Reading a minibinder interface on the CSK SH2 domain

The surface that this binder covers on the SH2 domain of human tyrosine-protein kinase CSK is a stretch of β-sheet, bordered by a helix and several loops. Aromatic side chains lie at its centre, with arginines to one side and acidic loops to the other.

Target sequence: WFHGKITREQAERLLYPPETGLFLVRESTNYPGDYTLCVSCDGKVEHYRIMYHASKLSIDEEVYFENLMQLVEHYTSDADGLCTRLIKPK

Starting binder, 93 residues: NNNNSGEFKLSEKEAEKVAQEILDGFEEVKKKYGKGIAEINRQIVIDIVQKYLPGLRDEKVFKQIYVQADSTSMFPEEERKEALVDRLRSLFQ

This is the structural model for those sequences.
């Protein structure tokens, strides 16, 4: 599910056809050093900034993760503010 | 306000107003403090949504709105508002 440095448009093409819970992670083009979680939800791709701060990762600045694997595992089990749980990696 | 305790609905016009007020509030925080402040922005979402839906107390719903609004800050303004409006309509139709 990690695609490195791809554009928002490339990520949206990779998540086609839309299937709720289909997801990937990419490196952010807008915020170097951050990531973006891309999730297909209700026929639309949502993009969530994964902030890298003080050696931890967070989407909501409430729950923090040591790495992307732990982040994905959390949101696979609980949507916890996302539009859906992560269901299927692309 | 015509909401009742068992049902929370926003008209399309209200969803647009809620979205715009939330995004404006986030910008005022950034202007005042030089950056976004997550705790303040979470409370902005609660305060604005409860203004339009006074009986709403669902923390999961507030969190979904907050995460949607915060995450769209990295996109052009028209896309930010549209995405937040779509989420609000999905939640409160």
């Amino acid at each position: 599910w990690f695609h490195g440095k791809i554009t928002r448009e490339q990520a949206e093409r990779l998540l086609y056809p839309p299937e709720t819970g289909l997801f990937l992670v990419r490196e952010s083009t807008n915020y170097p050093g951050d990531y973006t979680l891309c999730v297909s939800c209700d026929g639309k791709v949502e993009h969530y900034r994964i902030m890298y701060h003080a050696s931890k990762l967070s989407i909501d600045e409430e729950v923090y993760f040591e790495n992307l694997m732990q982040l994905v595992e959390h949101y696979t089990s609980d949507a916890d503010g996302l539009c859906t749980r992560l269901i299927k990696p692309k | 306000n015509n909401n009742n305790s068992g049902e929370f609905k926003l008209s399309e016009k209200e969803a647009e107003k809620v979205a715009q007020e939330i995004l404006d509030g986030f910008e005022e925080v950034k202007k005042k403090y030089g950056k976004g402040i997550a705790e303040i922005n979470r409370q902005i979402v609660i305060d604005i949504v409860q203004k339009y839906l006074p009986g709403l107390r669902d923390e999961k719903v507030f969190k979904q709105i907050y995460v949607q609004a915060d995450s769209t800050s990295m996109f052009p303004e028209e896309e930010r508002k549209e995405a937040l409006v779509d989420r609000l309509r999905s939640l409160f139709q």

All structures and binding effects here are computed rather than measured, and may be mistaken.

At the start, the binder's third helix sets Val67 against target Tyr48, and its Lys63 pairs with target Asp60, Glu62 and Asp80. The following loop lays Met74 and Phe75 around target His47. From the fourth helix, Glu79, Asp86 and Arg87 form salt bridges to the target. Each trial edits the running best and is compared with it.

Trial 1. Here is the call for Q64L, S71Q and E79W: predicted binding is far down. Before the edits, binder Gln64 rests on target Gly81, binder Ser71 touches target Tyr48, and binder Glu79 pairs with target Arg8. Afterward the binder cannot be placed reliably. Losing a charge pair while adding bulk is a plausible cause, but no single edit can be blamed. The starting design stays.

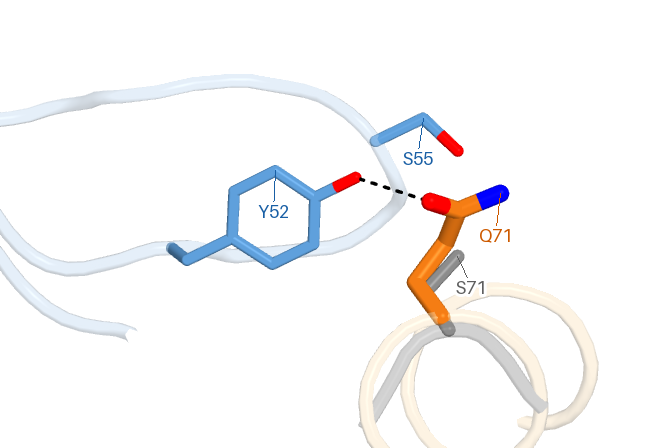
S71Q near target Tyr52 and Ser55, with the old binder laid onto the new pose, the old side chain gray, the new one orange and target residues blue. Each close-up shows one of several predicted models, with close polar atoms joined by dashes; the text follows the consensus of the predictions, so the two can differ.

Trial 2. Swapping in S71N and M74D is expected to leave the design about as good a binder as before. In the binder's loop, Asn71 adds hydrogen bonds to the backbone of target Arg49 and Ile59. Binder Asp74 forms a salt bridge with target Arg49 but gives up methionine's packing against target His47 and Tyr48. The second helix also loses contacts with target Asp60 and Glu61, so gains and losses may cancel. The pair is not kept.

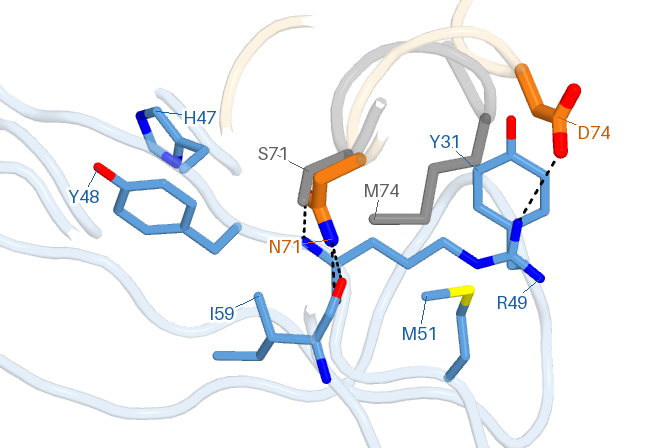
M74D and S71N among target Tyr31, His47, Tyr48, Arg49 and Ile59, with the old binder laid onto the new pose.

Trial 3. Together, S71N and A83R strengthen predicted binding to the target. Binder Asn71 stays against target Tyr48, as serine does, and its longer amide also hydrogen-bonds to the backbone of target Arg49. In the fourth helix, Arg83 replaces an alanine with no steady contact and lies near target Arg8, a like charge. The hydrogen bond looks the likelier benefit, although neither edit is tested alone. Both are carried forward.

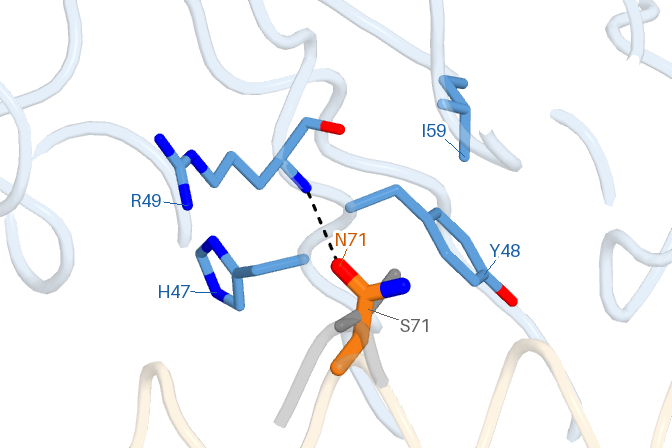
S71N beside target His47, Tyr48, Arg49 and Ile59.

Trial 4. In terms of modelled binding, K63N with R87N is a large step backward from the running best. Binder Lys63 bridges to target Asp60, Glu62 and Asp80, and binder Arg87 to target Asp42 and Glu46. Short, neutral asparagines cannot supply those salt bridges, which probably explains why no dependable pose emerges. Both edits are dropped.

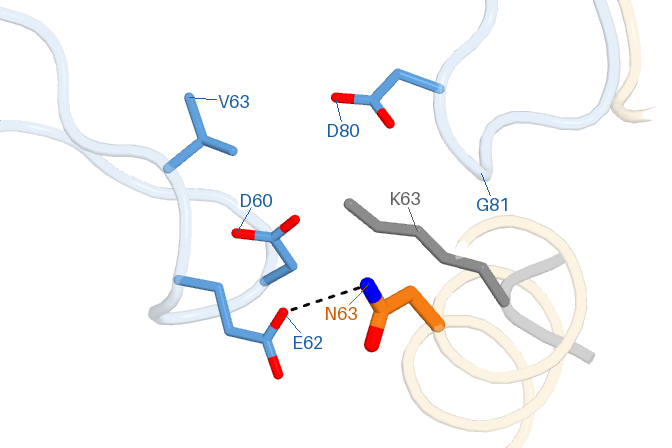
K63N with target Asp60, Glu62, Asp80 and Gly81.

Trial 5. As far as binding the target goes, K63H with R83F is predicted to be highly detrimental. Phenylalanine removes the binder's like charge near target Arg8, but histidine, shorter than lysine and mostly uncharged, seems a poor partner for the target's acidic loops. The new pose is too uncertain to read. Suspicion falls again on the loss of binder Lys63, though it is not isolated, and the running best stands.

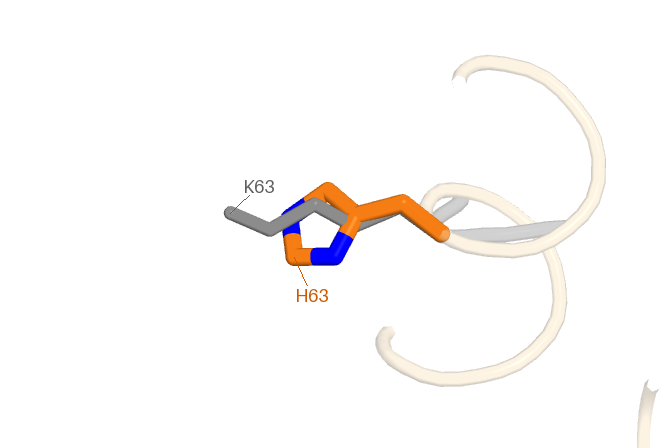
K63H, with the old binder laid onto the new pose.

Trial 6. The thing to know about N41E with E59R is that it leaves the computed interaction about where it is. Binder position 41, in the second helix, has no steady target contact before or after. In the third helix, Arg59 gains a salt bridge to target Glu62, where glutamate has no partner. That target acid already pairs with binder Lys63, so a second cation may add little. Neither edit is kept.

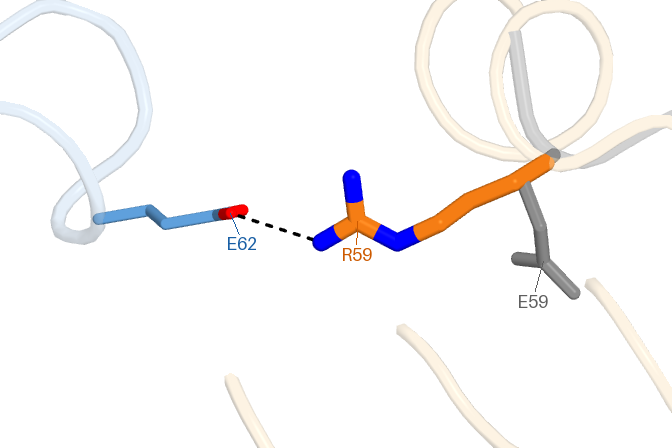
E59R and target Glu62.

Trial 7. Here is the call for N71I and R87H: modelled binding is sharply down. Isoleucine's side chain cannot reproduce the hydrogen bond from binder Asn71 to the target backbone. Histidine is unlikely to replace the bridges from binder Arg87 to target Asp42 and Glu46. Either loss could matter, and there is no trustworthy pose to inspect. The edits are discarded.

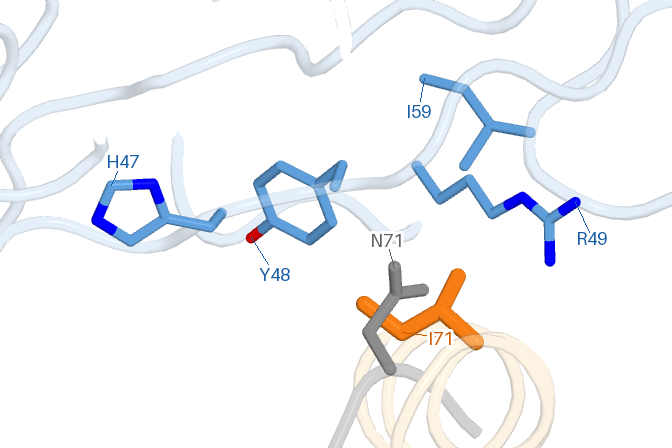
N71I with target His47, Tyr48, Arg49 and Ile59.

Trial 8. Swapping in N1M, N71M and F75D is expected to leave the design a slightly weaker binder. Binder Met71 lies against target His47 and Tyr48 but lacks asparagine's hydrogen bond. Binder Asp75 trades phenylalanine's packing for a salt bridge with target Arg8, and neighbouring binder Met74 loses its contacts with target His47, Tyr48 and Arg49. New hydrogen bonds, including one from the backbone of binder Met1 to target Asp42, apparently fall short of compensating. The running best is unchanged.

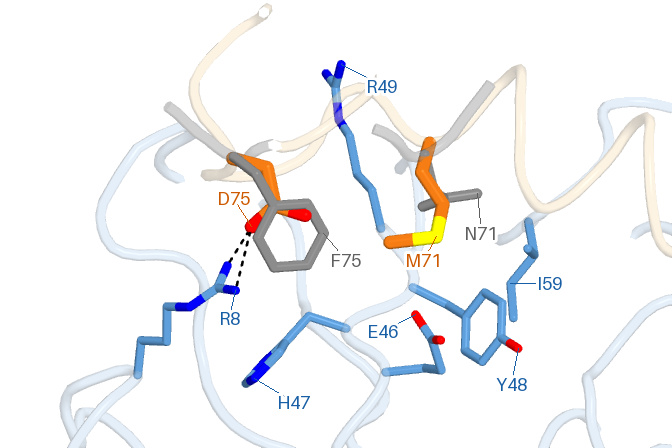
N71M and F75D among target Arg8, His47, Tyr48 and Arg49.

Trial 9. N2K with S90Y leaves predicted binding essentially unchanged. Binder position 2, near the chain's start, makes no lasting contact in either form. In the fourth helix, Tyr90 keeps serine's hydrogen bond to target Asp42 and adds some packing there, seemingly too little to matter. Neither edit goes forward.

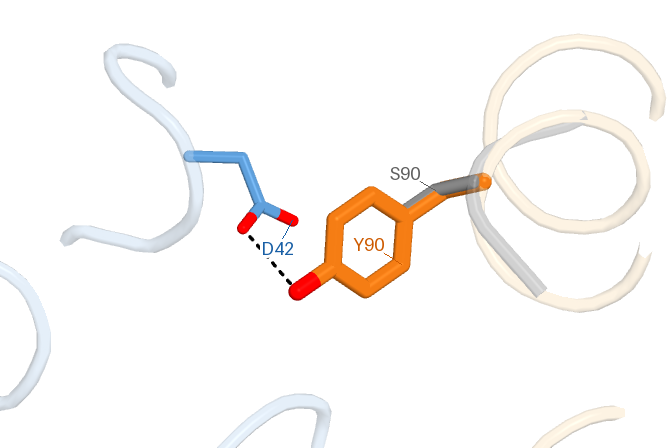
S90Y beside target Asp42.

Trial 10. In terms of computed binding, the set V67I, S73D and M74D is an improvement over the running best. Binder Ile67 keeps valine's contacts and, being one carbon larger, also reaches target Ile59 and Asp60. Where binder Ser73 only grazes target Tyr31, Asp73 hydrogen-bonds to target Ser28 and Thr36. Binder Asp74 leaves methionine's place on the sheet to pair with target Arg26 and hydrogen-bond to target Thr29 and Asn30. SH2 domains use this pocket to hold the phosphate of phosphotyrosine, so carboxylates plausibly suit it. In trial 2, Asp74 pairs with target Arg49 instead, with no net gain, suggesting that its value depends on its neighbours. All three edits are carried forward and share the credit.

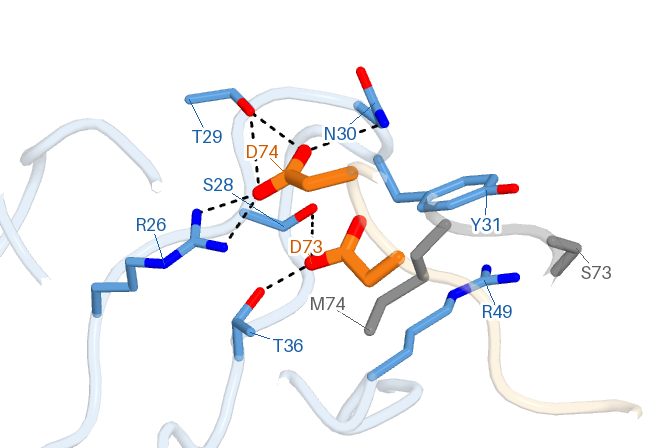
M74D and S73D among target Arg26, Ser28, Thr29, Asn30, Thr36 and Arg49.

Trial 11. As far as binding the target goes, D70K with T72D is predicted to be neutral. In the third helix, Lys70 replaces an acid lying near target Glu61 and hydrogen-bonds to the backbone of target Ile59. Binder position 72, in the loop, remains without a steady partner. Binder Asn71 and Asp74 lose hydrogen bonds to target Ile59 and Asn30 respectively, perhaps offsetting the gains. The pair is set aside.

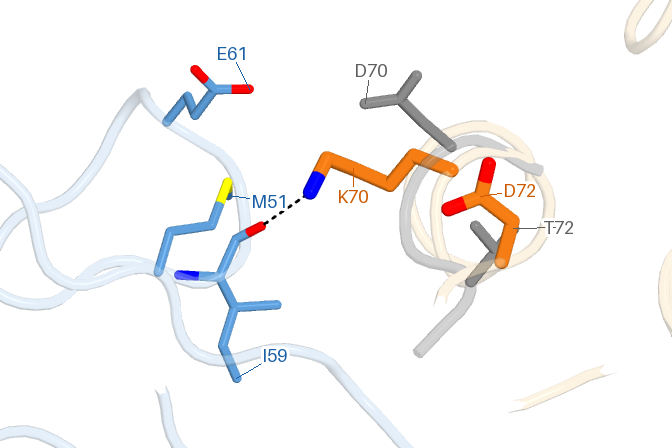
D70K and T72D with target Met51, Ile59 and Glu61.

Trial 12. The thing to know about T72D with S90K is that it hardly alters the predicted strength of the interaction. This time binder Asp72 engages target Tyr31 and pairs with target Arg49. Binder Lys90 bridges to target Asp42, which serine only brushes. However, binder Asn71 loses its packing on target Tyr48 and Arg49, so the loop may simply be exchanging contacts. The running best holds.

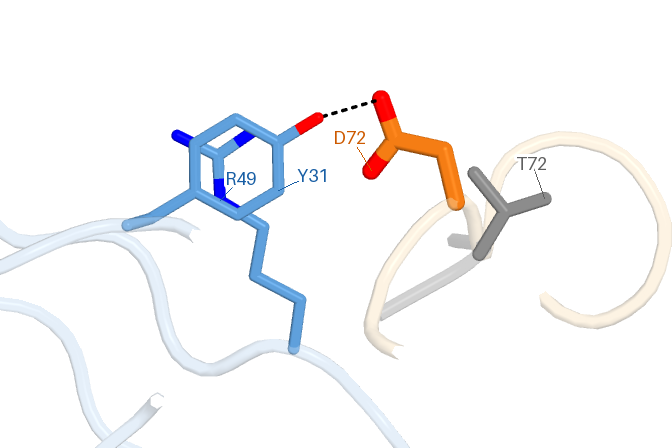
T72D beside target Tyr31 and Arg49.

Trial 13. Here is the call for D70K and S90K: predicted binding is slightly up. Binder Lys70 turns a like-charge encounter with target Glu61 into a salt bridge and hydrogen-bonds to the backbone of target Ile59. Binder Lys90 rests against target Asp42, and binder Tyr66 now engages target Asp60. Each lysine edit gives no net gain when paired with T72D, so either two small benefits add up here or T72D masks them there. Both lysines are kept.

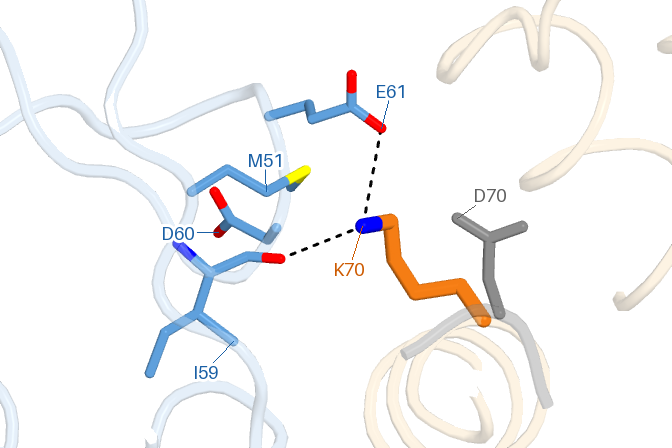
D70K with target Met51, Ile59, Asp60 and Glu61.

Trial 14. Swapping in I48T and V61I is expected to leave the design a weaker binder. These binder positions, in the second and third helices, have no steady target contact before or after, so direct contacts do not explain the result. Elsewhere, binder Tyr66 lets go of target Asp60, and binder Arg42 exchanges its bridge to target Glu62 for backbone hydrogen bonds. A shift in helix packing is one possible cause. The edits are dropped.

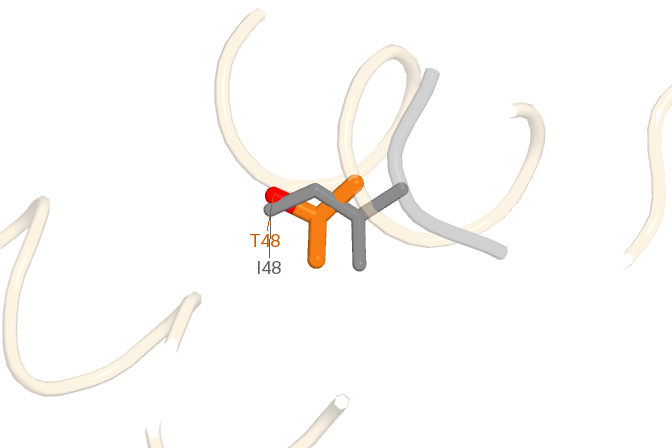
Close-up of I48T in the binder.

The overall best is the design from trial 13, carrying V67I, D70K, S71N, S73D, M74D, A83R and S90K. It is predicted to bind far better than the start, with moderate confidence in the modelled interface.

Final sequence: NNNNSGEFKLSEKEAEKVAQEILDGFEEVKKKYGKGIAEINRQIVIDIVQKYLPGLRDEKVFKQIYIQAKNTDDFPEEERKERLVDRLRKLFQ

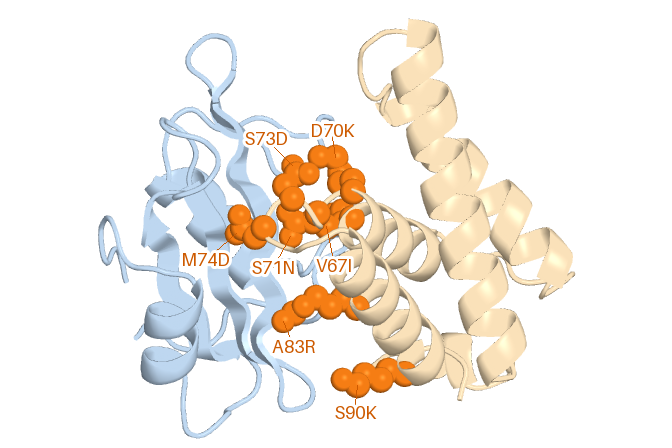
The whole final complex, with the target pale blue, the binder pale orange and side chains that differ from the start as orange spheres.

The predictions favor a binder that matches this target's charges patch by patch. On the third helix, they favor lysine at 63 facing target Asp60, Glu62 and Asp80, a branched hydrophobic residue at 67 over target Tyr48 and, more tentatively, lysine at 70 beside target Glu61. In the loop, they favor an amide at 71 to bond to the target backbone, acids at 73 and 74 for target Arg49 and Arg26, and an aromatic ring at 75 against target Arg8 and His47.

On the fourth helix, the favored design pairs binder Glu79 with target Arg8, binder Asp86 with target Lys44, and binder Arg87 with target Asp42 and Glu46. Binder Arg83, though still near target Arg8, ends up bridging to target Glu12 and Glu46. The predictions argue against removing the charges at binder positions 63, 79 and 87, putting a hydrophobic residue at 71, or disturbing 48 and 61, although each of these warnings rests on edits made in combination.